# Substitutions in a minibinder against mouse Cadherin-13

The target was a cadherin domain of mouse Cadherin-13.

Target sequence: YPDPMMVTKQENISVGSVLLTVNATDPDSLQHQTIRYSIYKDPAGWLSINPINGTVDTTAVLDRESPFVHNSVYTALFLAIDSGNPPATGTGTLLITLEDINDNAPVI

Starting binder sequence: QSRRKKDDEELEEIIRTNEEILAALEAIAPRAGGSTRKKIRKTIKAQKKAIKKLKKKLKKRKKKRRRN

Structure prediction before any mutation:
């Protein structure tokens, strides 16, 4: 897929929270095709993707201080596989920006 | 001994995975729109630095092991 899927979330979100739903469209298809999704690279092991609808959720607490987070961005790769003959496989890129919830406004 | 080799193999896999992600970011960056491209480029820069540090760490571990 040419376009990255991007979302911004706070790092304190609960395990099992939905981050986003990815969309894959085959631009060369003349009819609706079934797309199945899978995780390809998830270096920290934080994500799961629904193979039917492309919903990405967390399987662990996200950590902005992880060595896999760069420029406050966690990047993972997923596959989108169509039902063609032969099947076409696309690689999608997820960029998850993690926000620090530290509100540094002084109380006094 | 074998635990040390396993740790090096884990570090090598982390580097390989990060390099694969870097290649994906480099492939999508020129196709992205302006503000998205800028964010991706900044992320690429940070990822390159992280990979360089990891490779340096692995090289240092291999040197220490050879001295023994």
């Amino acid at each position: 897929y040419p376009d990255p899927m991007m979302v911004t979330k706070q790092e304190n979100i609960s395990v099992g929270s939905v981050l986003l739903t990815v969309n894959a469209t085959d631009p060369d298809s003349l009819q609706h095709q079934t797309i199945r999704y899978s995780i390809y690279k998830d270096p920290a092991g934080w994500l799961s993707i629904n193979p039917i609808n492309g919903t990405v959720d967390t399987t662990a607490v996200l950590d902005r201080e992880s060595p896999f987070v760069h420029n406050s961005v966690y990047t993972a790769l997923f596959l989108a596989i169509d039902s063609g003959n032969p099947p076409a496989t696309g690689t999608g890129t997820l960029l998850i920006t993690l926000e620090d919830i530290n509100d540094n406004a002084p109380v006094i | 001994q074998s635990r040390r080799k396993k740790d090096d193999e884990e570090l090598e896999e982390i580097i390989r995975t990060n390099e694969e992600i870097l290649a994906a970011l480099e492939a999508i960056a020129p196709r992205a729109g302006g503000s998205t491209r800028k964010k991706i480029r900044k992320t690429i820069k940070a990822q390159k630095k992280a990979i360089k540090k990891l490779k340096k760490k692995l090289k240092k571990r291999k040197k220490k092991r050879r001295r023994n």

All structures and effects on binding were computed, and none was tested by experiment.

## Variant 1: I14T and L25R

Together, I14T and L25R were predicted to be strongly deleterious. In the starting design, the first parent, both positions lay on helix 1: Ile14 rested against target Phe68, and Leu25 against target Thr75 and Leu95. The variant could not be placed reliably on the target. Shrinking one hydrophobic side chain and charging another probably spoiled this largely nonpolar fit, and the parent was kept.

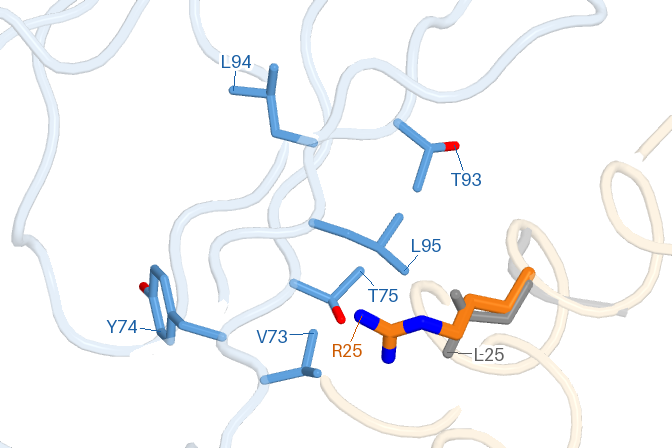
L25R overlaid on the parent's pose, with the old side chain gray, the new one orange, and target residues including Thr75 and Leu95 blue. The close-ups each come from a single predicted structure, whose polar contacts are dashed; some don't hold up in repeat predictions, and the text doesn't count them.

## Variant 2: A23G and I40L

Predicted binding was essentially unchanged by A23G and I40L, so neither was kept. Binder position 23 made no lasting contact with either side chain. On helix 2, Ile40 had only grazed target Pro4 and Leu95, whereas Leu40 settled against Leu95. Binder Leu25 lost its own contact with that leucine, perhaps cancelling any gain.

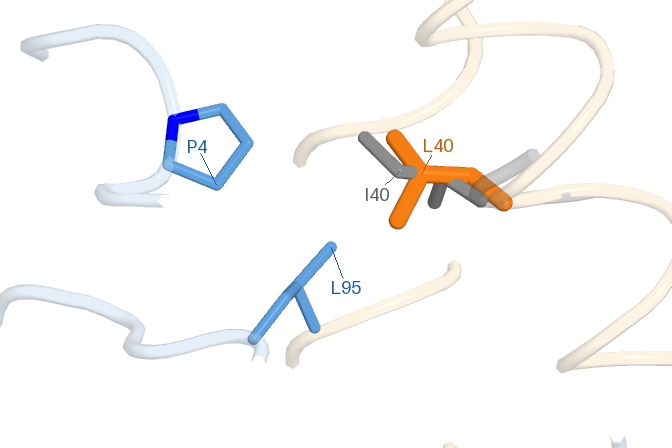
I40L beside target Pro4 and Leu95.

## Variant 3: I21H and T43S

I21H with T43S reduced predicted binding, and the parent stayed. His21 retained the isoleucine's contacts with target Lys41, Pro43, Thr75 and Leu77, adding a hydrogen bond to the Thr75 backbone. Ser43 also bonded to target Thr75, replacing the threonine's bond to Asn71 and packing against Val73. Binder Ala24, Ile28 and Lys39 lost contacts too, so the new hydrogen bonds apparently did not repay what was given up.

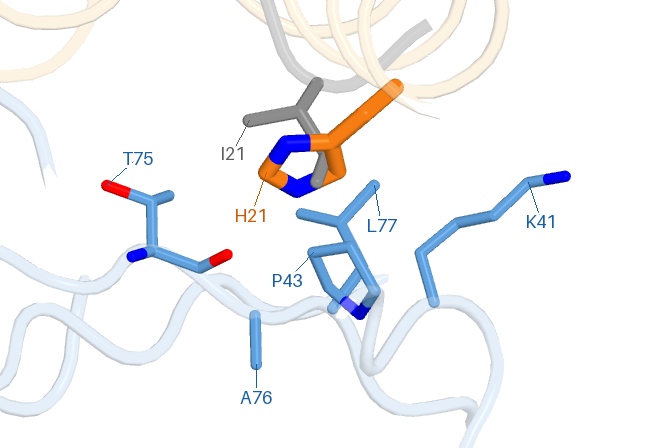
I21H among target Lys41, Pro43, Thr75 and Leu77.

## Variant 4: T17I and Q47N

T17I and Q47N were predicted to be beneficial, and this variant became the parent. Thr17 had lain against target Lys41 and Pro43, while Ile17 bridged Pro43 and Phe68, whose rings suit a nonpolar partner. Asn47 preserved the contact with target His70.

Nearby, binder Ile14 reached target Pro67, and binder Asn18 gained a hydrogen bond to the Pro67 backbone and contact with Phe68. A closer fit to this loop may have outweighed the contacts lost with target Tyr40 and Leu77.

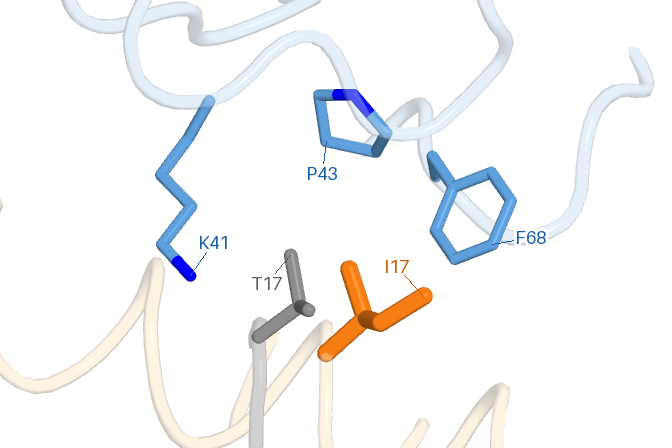
T17I with target Lys41, Pro43 and Phe68.

## Variant 5: K42T and N47H

The pair K42T and N47H was predicted to be deleterious and was dropped. Both helix 2 positions kept their partners, target Asn71 and His70 respectively. The cost may have been indirect: binder Asn18, Ile40 and Thr43 lost packing against target Phe68, Leu95 and His70, although binder Leu25 regained Leu95.

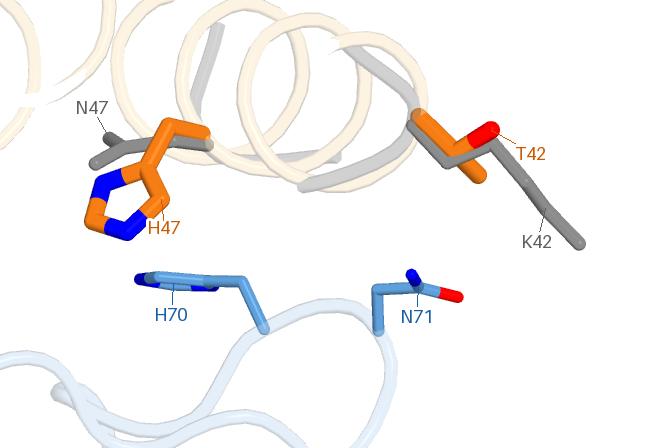
N47H and K42T next to target His70 and Asn71.

## Variant 6: I17Y, N18Q and N47T

Predicted binding was greatly reduced by I17Y, N18Q and N47T, leaving the parent in place. Tyr17 met target Lys41 and Pro43 instead of Pro43 and Phe68. The longer Gln18 still hydrogen-bonded to target His70 but lost Phe68 and the Pro67 backbone, while Thr47 stayed against His70. A looser hold on the target's Pro67–Phe68 loop was a plausible cause.

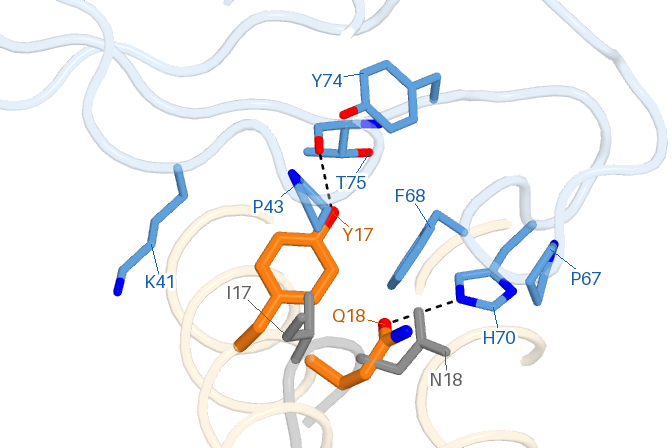
N18Q and I17Y near target Lys41, Pro43, Pro67, Phe68 and His70.

## Variant 7: E20Y and T43E

Combining E20Y with T43E sharply reduced predicted binding, and both were discarded. Glu20 had formed a salt bridge with target Lys41, which the uncharged Tyr20 traded for a faint contact with Leu77. Glu43 remained against target Val73 but lost the threonine's contact with His70 and hydrogen bond to Asn71. Either the missing charge pair or a long acidic side chain beside valine could have been responsible.

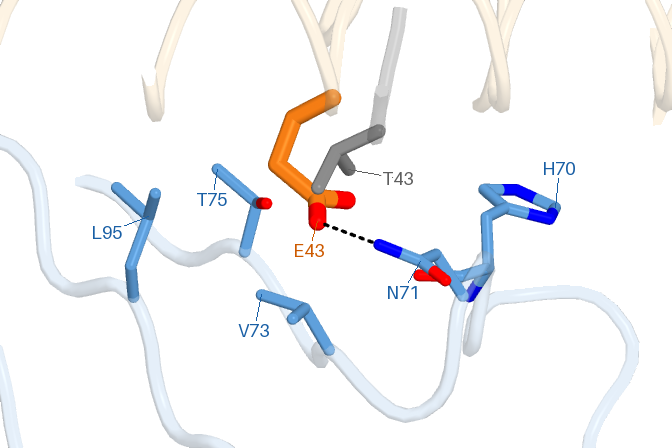
T43E with target His70, Asn71 and Val73.

## Variant 8: L11I and R66A

L11I and R66A improved predicted binding and were carried forward. Neither position 11 on helix 1 nor position 66 near the end of helix 2 touched the target consistently, before or after. The contacts did not explain the gain.

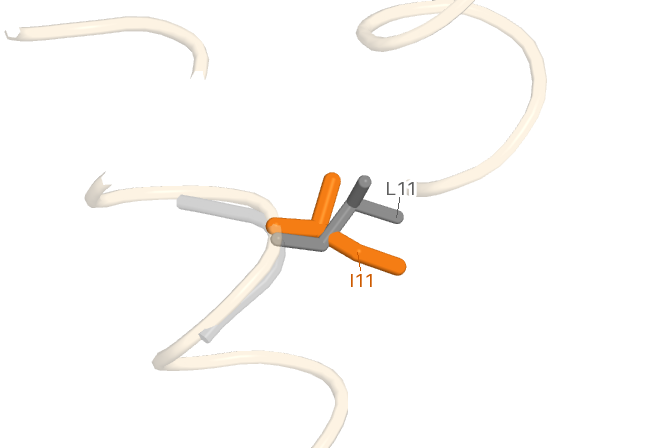
L11I, with no target residue near enough to be drawn.

## Variant 9: K5E and I40L

K5E with I40L was predicted to be beneficial, giving a new parent. Binder position 5 stayed off the interface, while Leu40 packed against target Pro4 as well as the Leu95 that Ile40 had reached. Leucine's different branching may have suited this nonpolar patch. However, I40L had been neutral alongside A23G in an earlier parent, so it could not be credited alone.

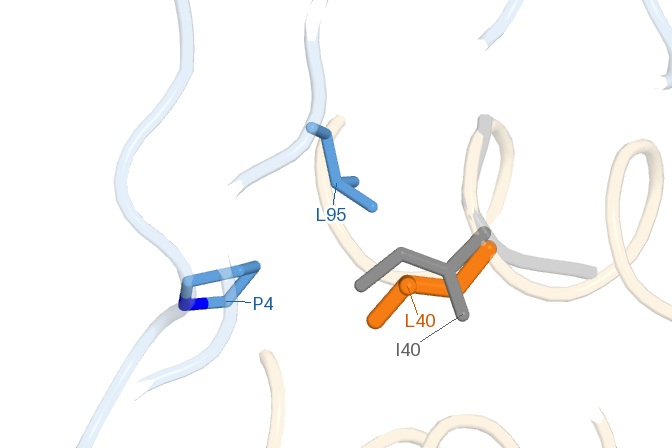
I40L and the target's Pro4 and Leu95.

## Variant 10: I21H, A24S and K39I

A large reduction in predicted binding followed I21H, A24S and K39I, and none was kept. His21 again bonded to the backbone of target Thr75, this time without the isoleucine's packing there. Ser24 only brushed target Lys41 and Leu77, whereas alanine had sat against Leu77. Ile39 kept target Met6 and gained Leu95 but lost the lysine's hydrogen bond to Thr97. Both His21 variants thus fared worse, hinting that this face of helix 1 preferred nonpolar packing.

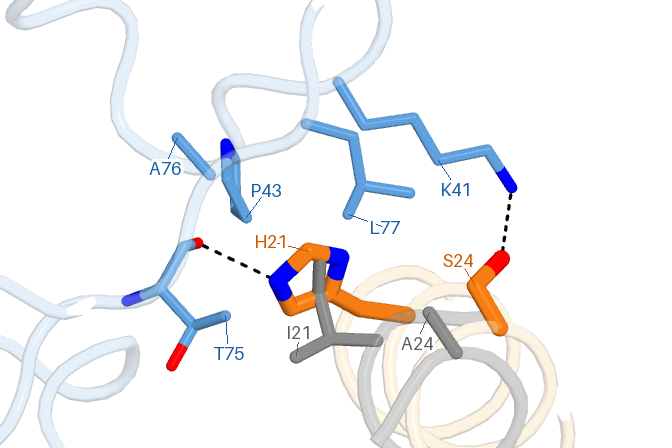
I21H and A24S facing target Lys41, Pro43, Thr75 and Leu77.

## Variant 11: I17L, A24W and K39L

Predicted binding was improved by I17L, A24W and K39L, and all three entered the parent. Leu17 kept target Pro43 and Phe68. Where Ala24 had reached only target Leu77, Trp24 spread over Tyr1, Leu77 and Thr91 and hydrogen-bonded to Thr93. Leu39 gave up the lysine's packing against target Met6 and bond to Thr97, retaining only glancing contacts. Tryptophan, with its broad ring and hydrogen-bond donor, was the likeliest contributor, though it was never tested alone.

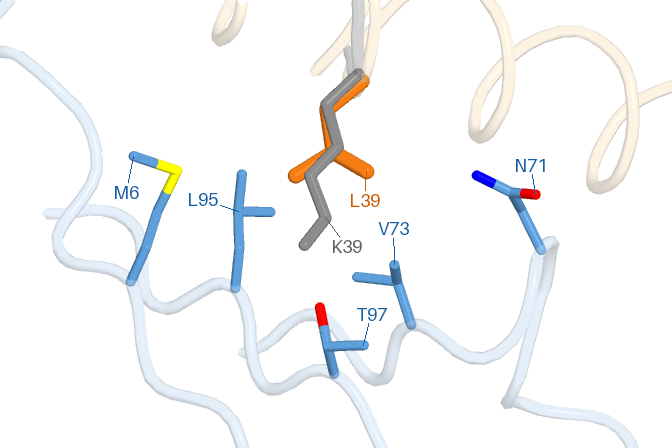
K39L near target Met6, Asn71, Val73, Leu95 and Thr97.

## Variant 12: L25S, K42T and A46L

L25S, K42T and A46L were predicted to be highly deleterious and were not retained. Leu25 had contacted target Thr75, Lys42 had skimmed Asn71, and Ala46 had nestled against His70 and Asn71. No dependable binding arrangement emerged for the variant. Serine may have removed useful packing, while leucine may have crowded the target loop.

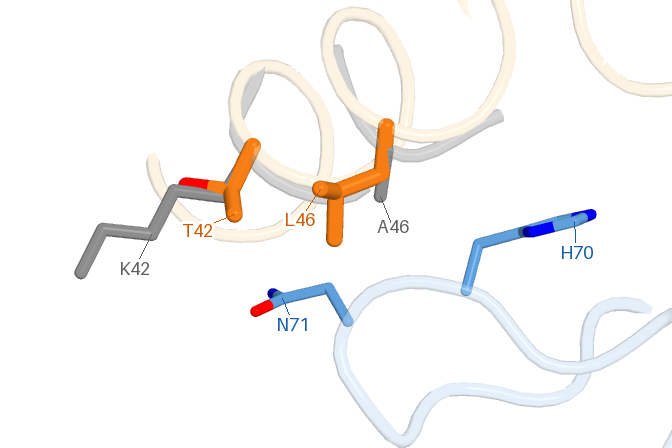
A46L and K42T overlaid on the parent's pose beside target His70 and Asn71.

## Variant 13: I21T and N47I

With I21T and N47I, predicted binding was much reduced, so the parent stood. Ile21 had packed against target Pro43 and Thr75, and Asn47 against target His70. The variant's placement was too uncertain to assign contacts. The result fitted a preference for a hydrophobic residue at binder position 21, although a branched isoleucine at 47 could also have interfered.

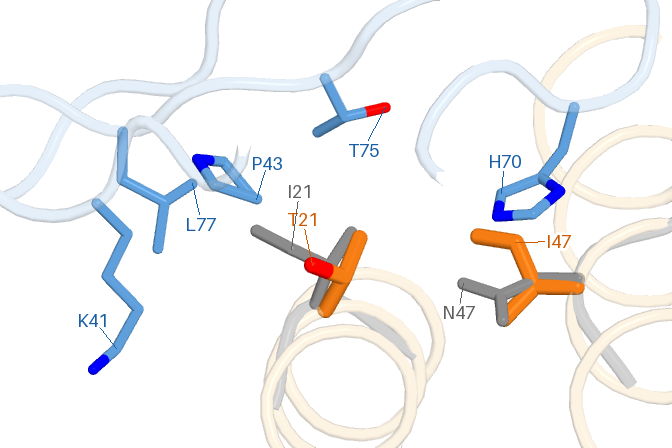
I21T and N47I superimposed on the parent's pose, with target Pro43, His70 and Thr75.

## Variant 14: E20M and K42Y

E20M plus K42Y was predicted to be strongly deleterious and was set aside. The salt bridge from Glu20 to target Lys41 disappeared, and the binder docked differently. Met20 lay against target Ile52, and position 42 moved from the edge of target Asn71 to Tyr40 and Lys41. As in variant 7, removing Glu20 accompanied a large loss, suggesting that its charge helped anchor helix 1.

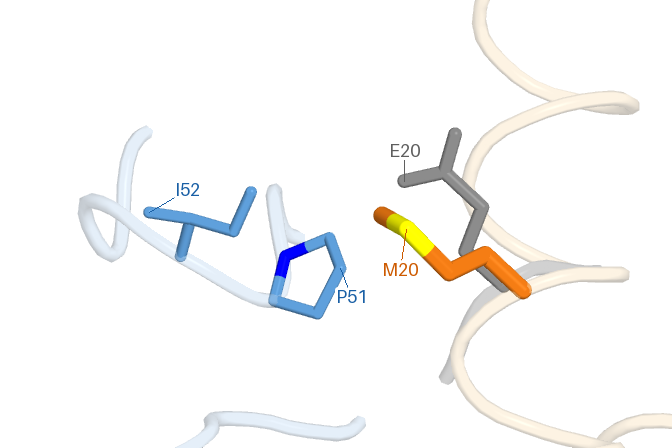
E20M near target Pro51 and Ile52, with the parent overlaid on the variant's pose.

## Variant 15: R31K and A46K

R31K and A46K greatly reduced predicted binding, and neither was adopted. Arg31 had rested on target Tyr1, and Ala46 on target His70 and Asn71, but the variant had no well-defined position. Both variants that enlarged Ala46 ended this way, suggesting limited room there, though each carried other substitutions.

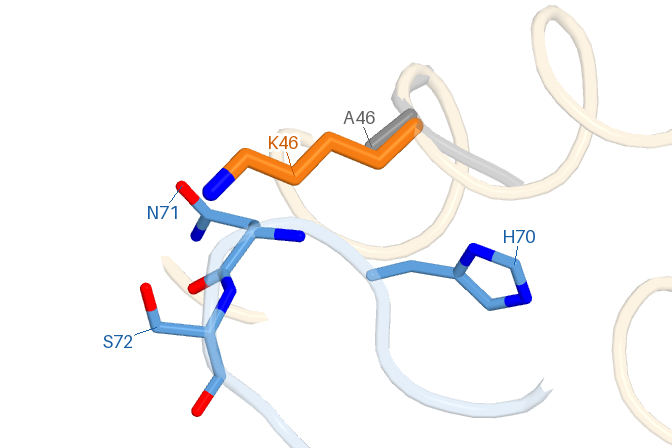
A46K overlaid on the parent's pose next to target His70, Asn71 and Ser72.

## Variant 16: I14V, N18A and T43A

The combination of I14V, N18A and T43A was predicted to be severely deleterious, and the parent was retained. The original side chains had collectively held target Pro67, Phe68, His70 and Val73. With all three shortened, the binder relocated: Val14 met target Ser48 and Thr59, Ala18 had no stable partner, and Ala43 lay loosely near target Tyr40 and its neighbors. The lost packing and hydrogen bonds had probably helped set the binder's orientation.

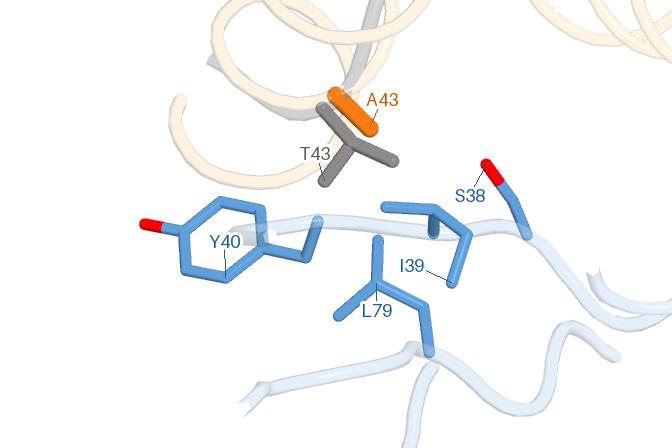
T43A near target Ser38, Ile39, Tyr40 and Leu79, with the parent overlaid on the variant's pose.

## Variant 17: R31F and K42L

R31F and K42L were predicted to be neutral and were not carried forward. Phe31 lay against target Tyr1 as arginine had, and Leu42 grazed target Asn71 as lysine had. Neither contact appeared to need a positive charge.

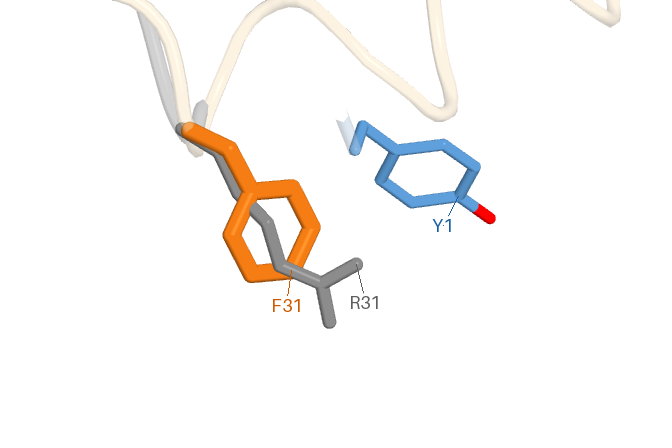
R31F beside target Tyr1.

## The final design: K5E, L11I, T17L, A24W, K39L, I40L, Q47N and R66A

Variant 11 was the best design overall, building on variants 4, 8 and 9. Its predicted binding was greatly improved over the start, and its interface was modeled with confidence.

Final binder sequence: QSRREKDDEEIEEIIRLNEEILAWLEAIAPRAGGSTRKLLRKTIKANKKAIKKLKKKLKKRKKKRARN

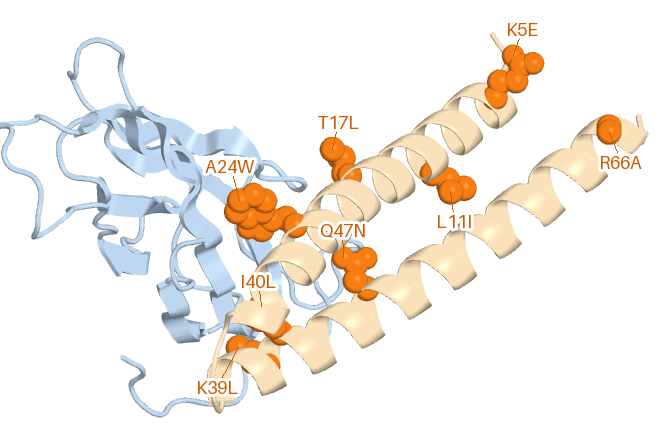
The final complex, with the target pale blue, the binder pale orange, and side chains that differ from the start as orange spheres.

## What this target wants from a binder

The predictions favored a hydrophobic face on helix 1: Ile14 and leucine or isoleucine at 17 against target Phe68, Ile21 against target Pro43 and Thr75, and Leu25 against target Thr75. Binder Trp24 and Ile28 extended that face toward target Tyr1 and Thr93. Polar side chains were favored where they had specific partners, namely binder Asn18 with the target's Pro67 backbone and His70, and binder Glu20 with target Lys41.

On helix 2, the models favored an aliphatic residue at 40 against target Leu95, and compact Thr43, Ala46 and Asn47 around target His70. Binder positions 31 and 42 tolerated phenylalanine and leucine.

Because substitutions always came in groups, the warnings for single positions were inferences. The predictions argued against polar replacements at binder positions 21 and 25, removing the charge at 20, enlarging Ala46, and disturbing Ile14, Asn18 or Thr43 where they met the target's loop.